The target is the head-to-tail connector protein from Ruthgordonvirinae, or possibly one domain of it.

Target sequence: MNETKTKTRTVEQFEVRSRIMPDPLQVETIDQVKRFAEAAAEFGGVRVRRRVVTVTETEWEAFELDQP

Starting nanobody (VHH), numbered sequentially along the chain: QVQLQESGGGLVQAGGSLRLSCAASGGLSSMVNVAWFRQAPGKAREFAAGINYIYDTSDYEDSVKGRFTISRDNAKNTMYLQMNSLKPEDTAVYYCAAGRLGRFGPVSREETYNYWGKGTQVTVSS

Modelled complex:
């Protein structure tokens, strides 16, 4: 079924961390990263990690319920 | 050290408008959450409006939605509450509040905020 039509999109994600926070915060835009960095400046700054998430969707297809 | 000072309160007739200001000495840029709370006579202090600066989101108590607008201006170290279509039940002492990075929490909860102003009276007459 490899000729099925698919749609692919990408989404950037960022993780920001300050030493005064126990957990990092996930944000979606570079502007949000910059706002976090501004807020974190007096606490030793920010550590930033970035990833790209790829979402691929296949077309709808019939599915038959079977026994487990 | 940050100190918050409200201004702009007063007496206004129902249907009128007021703009509250809250000046932050020591800077607003490290404040992730800012909010206005209010306390009507004989009642507990309640959330009215708030901003999360990182996500650039605003939240409002249901009874003020569409009438009140919160904003902040980091360059002026000031936050604002524009209050339109005022009603007698809006009569309260209004407090500004700010939460520094590290005090993450819901914008509507008092525990989110490290710093509080002393309050400004808003009185809405019929």

Every structure and every effect on binding described here is computed, not measured.

The first mutant swaps Y to D at position 53, in the binder's CDR2, and is expected to hurt binding. Y53 packs against the target's helical R35 and E38 and hydrogen-bonds to E38, whereas the mutant cannot be placed reliably. Aspartate probably fails to replace the ring's packing and may repel E38.

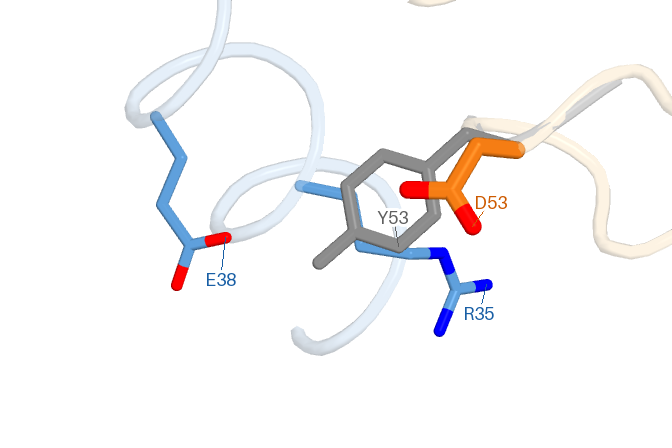
Y to D at position 53 beside R35 and E38, with the old side chain gray, the new one orange and target residues blue. Only one of the repeated predictions is pictured each time, with dashes for its possible hydrogen bonds; the text goes by what most predictions agree on, which may be fewer bonds.

Swapping Y to F at position 53 is expected to leave binding about the same. The hydrogen bond to target E38 disappears and the ring only grazes target R35, where binder I54 now packs in place of D56. The hydroxyl therefore seems dispensable. The starting sequence remains the working design.

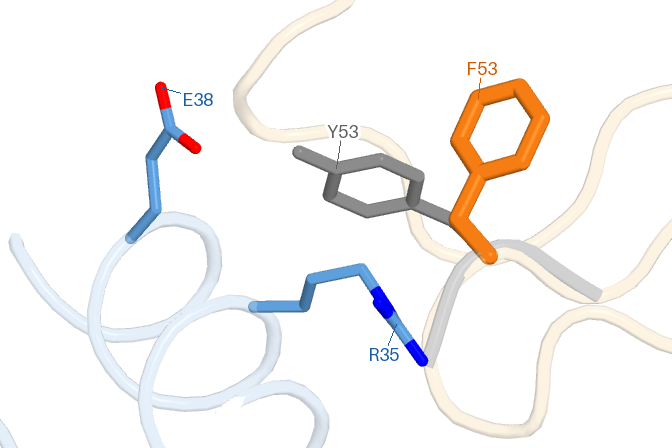
Y to F at position 53, near target R35 and E38.

With S to G at position 29, in CDR1, little change is expected. Serine's packing on target E38 gives way to faint contact with E38 and A39. Binder N74 gains a hydrogen bond to E38 and Y53 a backbone hydrogen bond to target R35, which may compensate. The swap is not kept.

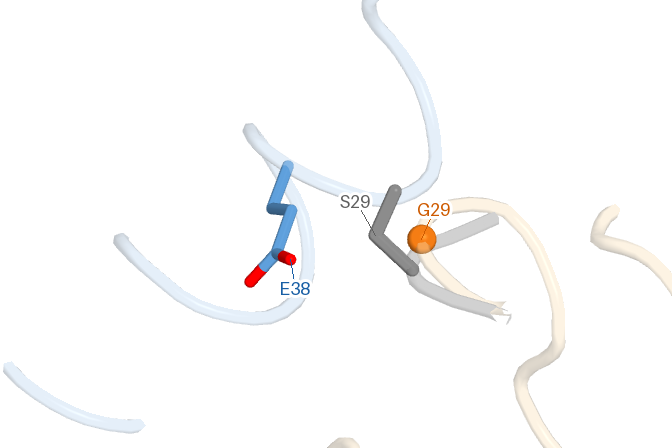
S to G at position 29, near target E38.

The next mutant combines S to A at position 30, V to L at position 32 and I to M at position 54, and is expected to hurt greatly. In the working design, S30 packs on target E42, V32 brushes A39, and I54 rests on the hydrophobic L25 and F36. The mutant has no dependable binding arrangement. Disturbed packing at position 54 is plausible, but no swap can be singled out.

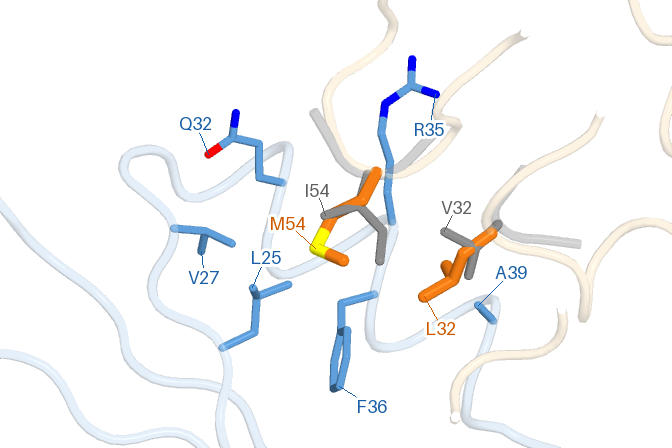
I to M at position 54 and V to L at position 32, with target L25, R35, F36 and A39.

Together, Y to F at position 53, I to T at position 54 and F to Y at position 104 are expected to hurt badly. The original residues pack on target R35 and E38, L25 and F36, and M21, respectively, and the mutant finds no convincing fit. The position 53 swap is tolerated alone, which points to the others or to the combination. Threonine may be too small and polar for the patch beneath I54.

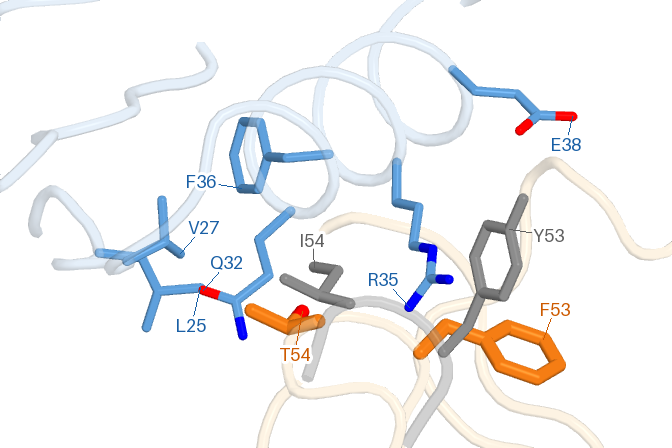
I to T at position 54 and Y to F at position 53, laid onto the earlier pose near target L25, R35, F36 and E38.

Binding is expected to suffer from D to H at position 56. This CDR2 aspartate packs on target R35 and forms a salt bridge with it, while the mutant's placement is uncertain. Histidine carries no negative charge, so the lost pairing is a likely cause.

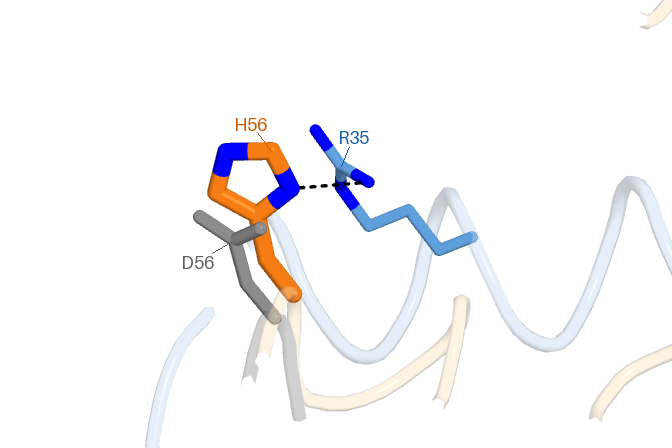
D to H at position 56, beside target R35.

Changing I to Y at position 54 is expected to hurt severely. Isoleucine fits against target L25 and F36, where a strand meets the helix, but no reliable complex emerges with tyrosine. A large ring with a polar tip probably cannot occupy the same hydrophobic space.

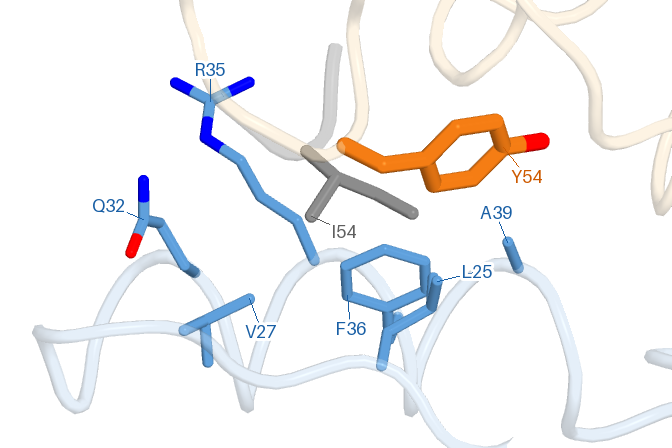
I to Y at position 54, among target L25, V27, R35 and F36.

The swap of R to K at position 100, in CDR3, is expected to help. Arginine packs only on target F43. Lysine keeps that contact, packs on the adjacent E42 and forms a salt bridge with it. Since both residues are positive, the gain probably reflects better placement of the charge. Elsewhere, binder S29 replaces Y53 as the hydrogen-bond partner of target E38, and I54 replaces D56 in packing on target R35. This mutant becomes the working design.

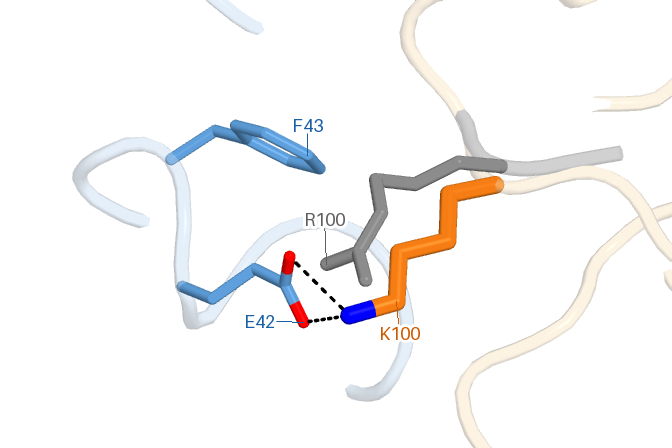
R to K at position 100, with target E42 and F43.

A mutant carrying S to L at position 29, S to K at position 30 and L to F at position 101 is expected to hurt. L29 packs on target E38 but loses serine's hydrogen bond, and K30 forms a salt bridge with target E42, on which binder K100 stops packing. F101 retains leucine's contacts with target I20, M21, F36, A39, A40 and F43 and also reaches S18. Binder I54 leaves target R35 and packs on L25, while Y53 and D56 regain their earlier contacts. The bulkier residues may shift the binder, though this mixed picture identifies no single cause.

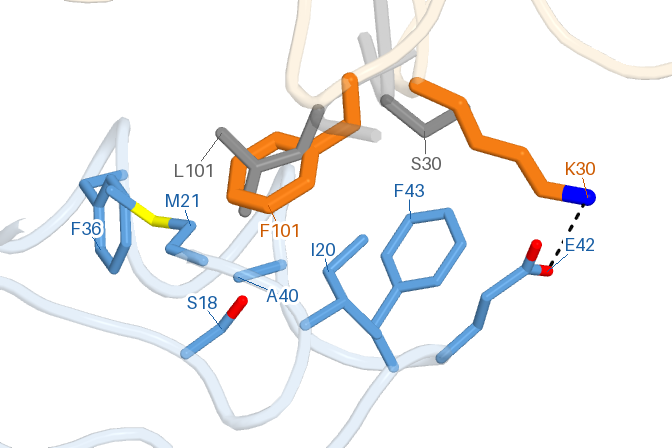
L to F at position 101 and S to K at position 30, with target I20, M21, F36, E42 and F43.

On its own, F to Y at position 104 is expected to help. Both rings pack from CDR3 onto target M21 and L25, and the hydroxyl makes no evident new bond, so the contacts do not explain the gain. The working design now carries K100 and Y104.

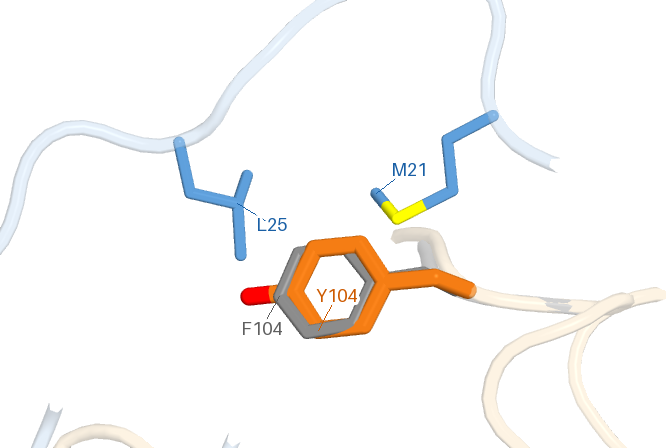
F to Y at position 104, against target M21 and L25.

Swapping Y to K at position 53, I to K at position 54 and K to R at position 100 is expected to hurt greatly. In the working design, Y53 and I54 both pack on target R35 and make backbone hydrogen bonds with it, and I54 also contacts F36. The mutant has no trustworthy placement. Lysines may be repelled by R35 and poorly accommodated by F36, while the third swap undoes an earlier gain.

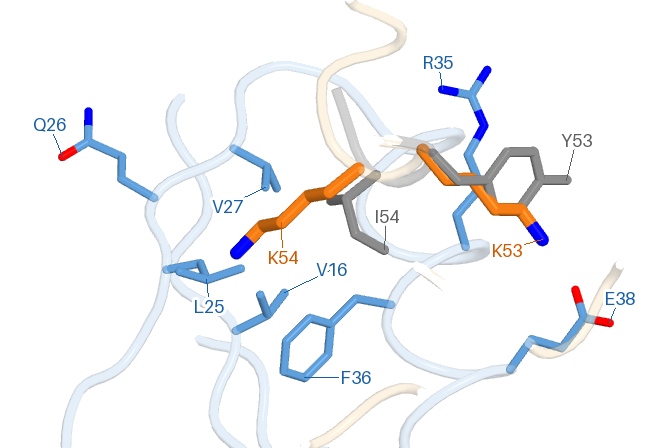
I to K at position 54 and Y to K at position 53, laid onto the earlier pose near target L25, R35, F36 and E38.

Considerable harm is expected from S to Q at position 29, D to E at position 56 and L to G at position 101. Beforehand, S29 hydrogen-bonds to target E38, D56 only skims R35, and L101 sits among M21, F36, A39, A40 and F43. Afterward, no clear binding mode remains. Glycine would leave that hydrophobic pocket empty, making it the leading suspect, although its effect is not isolated.

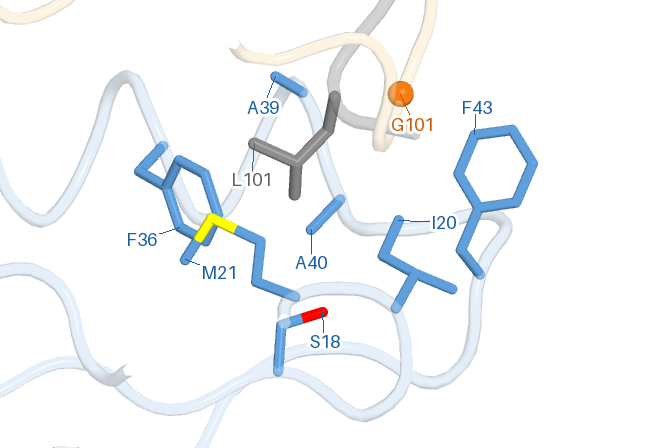
L to G at position 101, amid target M21, F36, A39, A40 and F43.

The combination of S to D at position 29, I to D at position 54 and G to L at position 102 is expected to hurt heavily. The mutant cannot be positioned with confidence. D29 could repel target E38, serine's former partner, and D54 would put a charge against target F36. Leucine also adds bulk where glycine lightly contacts target I20 and F43. Any of these could contribute.

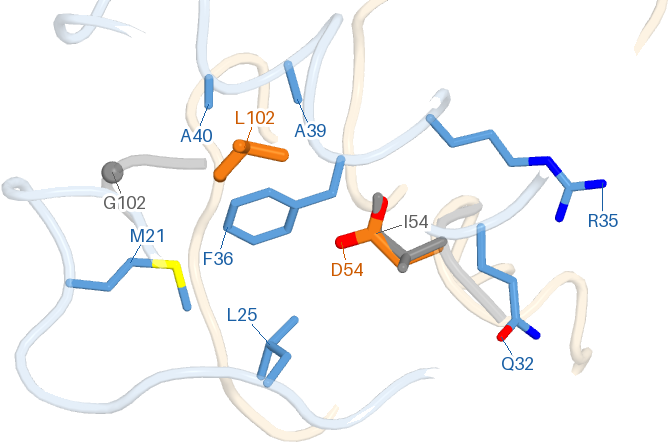
I to D at position 54 and G to L at position 102, laid onto the earlier pose near target M21, L25, R35 and F36.

Changing Y to N at position 104 is expected to hurt substantially. Tyrosine covers target M21 and L25, whereas asparagine holds no lasting contact. Packing of binder I54 on target R35 and of binder K100 on target F43 is also lost. A ring here appears to cover hydrophobic surface and steady the wider interface.

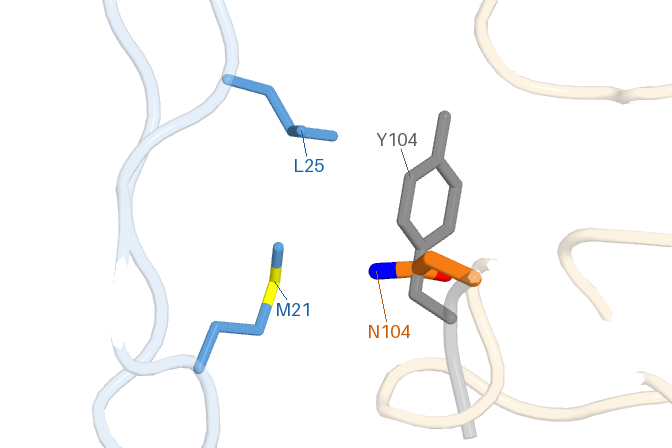
Y to N at position 104, near target M21 and L25.

With L to M at position 101, the swap is expected to hurt greatly. Methionine keeps leucine's partners and adds target I20, while binder S29 gains packing on target E38, so the contacts do not account for the loss. The pocket may prefer leucine's compact, branched shape to a longer, flexible chain.

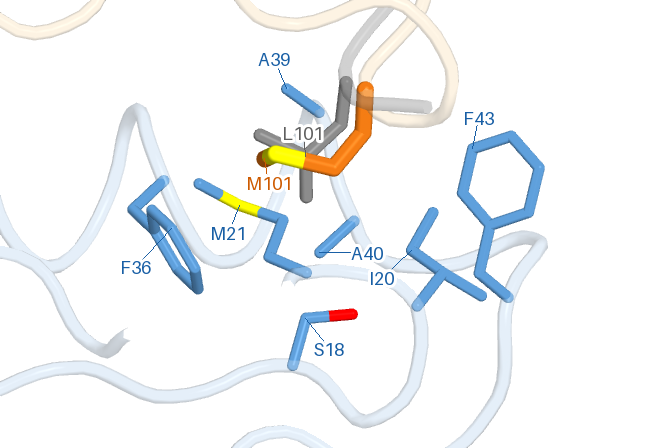
L to M at position 101, amid target I20, M21, F36, A39, A40 and F43.

No appreciable change is expected from S to T at position 30. Serine makes only glancing contact with target A39 and E42, and threonine adds an equally light touch on E38. The extra methyl group seems to find little to pack against, and the working design keeps serine.

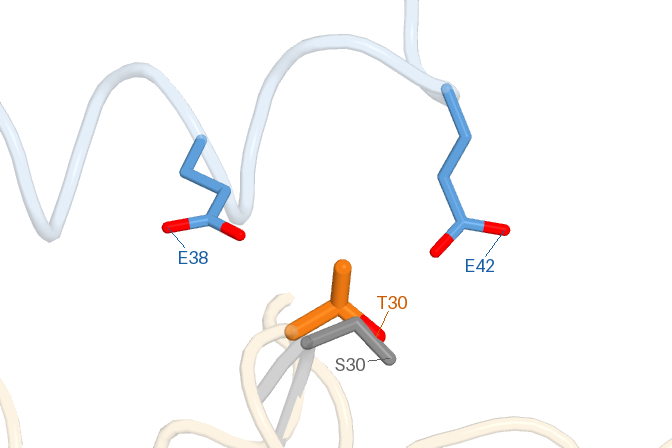
S to T at position 30, near target E38 and E42.

Swapping L to Y at position 101 is expected to hurt severely. Leucine's fit among target M21, F36, A39, A40 and F43 gives way to an unresolved complex. Tyrosine is probably the wrong size and shape for the pocket, and its hydroxyl would be costly to bury.

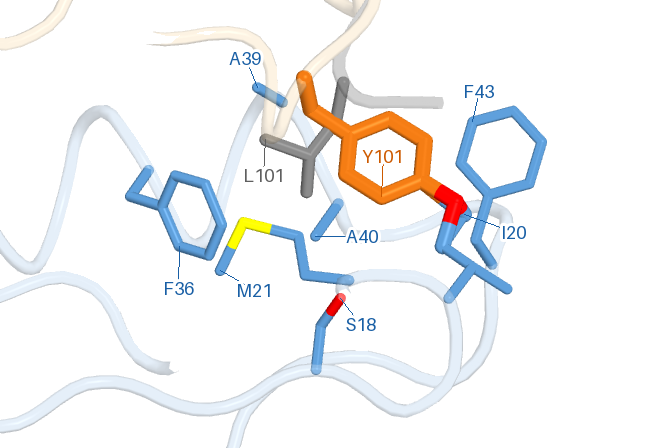
L to Y at position 101, amid target M21, F36, A39, A40 and F43.

A mutant with S to R at position 29, Y to H at position 53 and G to E at position 102 is expected to help. R29 replaces serine's hydrogen bond to target E38 with packing and a salt bridge. H53 preserves tyrosine's packing and backbone hydrogen bond with target R35, and E102 packs on target F43, which glycine only brushes. The new charge pair and added packing are plausible sources of the gain, but their shares cannot be separated. All three swaps enter the working design.

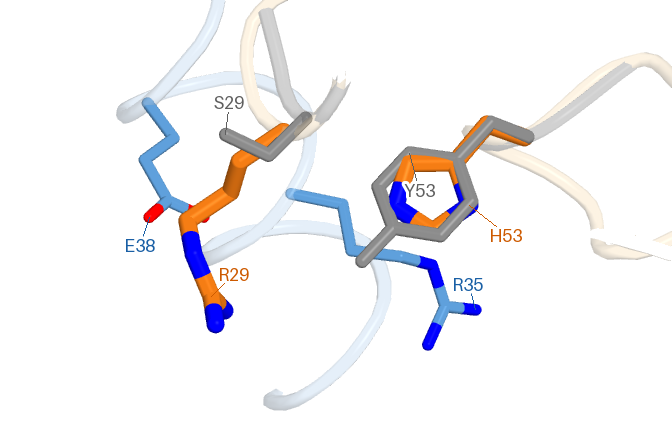
Y to H at position 53 and S to R at position 29, with target R35 and E38.

This last working design is the best overall, differing from the start by R29, H53, K100, E102 and Y104. It is predicted to bind much better than the starting nanobody, with moderate confidence in the modelled interface.

Final sequence: QVQLQESGGGLVQAGGSLRLSCAASGGLRSMVNVAWFRQAPGKAREFAAGINHIYDTSDYEDSVKGRFTISRDNAKNTMYLQMNSLKPEDTAVYYCAAGKLERYGPVSREETYNYWGKGTQVTVSS

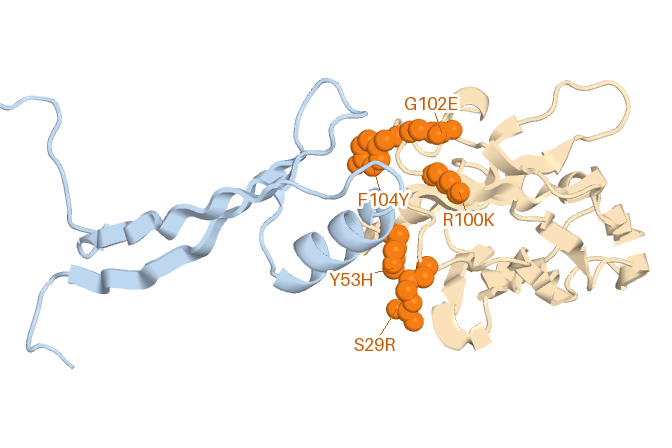
The final complex, with the target pale blue, the binder pale orange and side chains that differ from the start as orange spheres.

For this target, the predictions favor a closely fitted hydrophobic core. Binder position 101 suits leucine, set among target I20, M21, F36, A39, A40 and F43, and position 54 suits isoleucine, against target R35 and F36. Every mutant altering either is predicted to bind less well. Position 104 needs an aromatic ring, preferably tyrosine, over target M21 and L25. Binder Y55, never varied, packs on target V27 and hydrogen-bonds to the backbone of Q26.

Around this core, the predictions favor lysine at position 100 for target E42 and F43, and a ring at position 53 beside target R35. Arginine at position 29, paired with target E38, and glutamate at position 102, against target F43, are supported only jointly with H53. Position 30 accepts serine or threonine. They argue against aspartate at position 53, histidine in place of D56, tyrosine at position 54 or 101, methionine at position 101 and a small polar residue at position 104.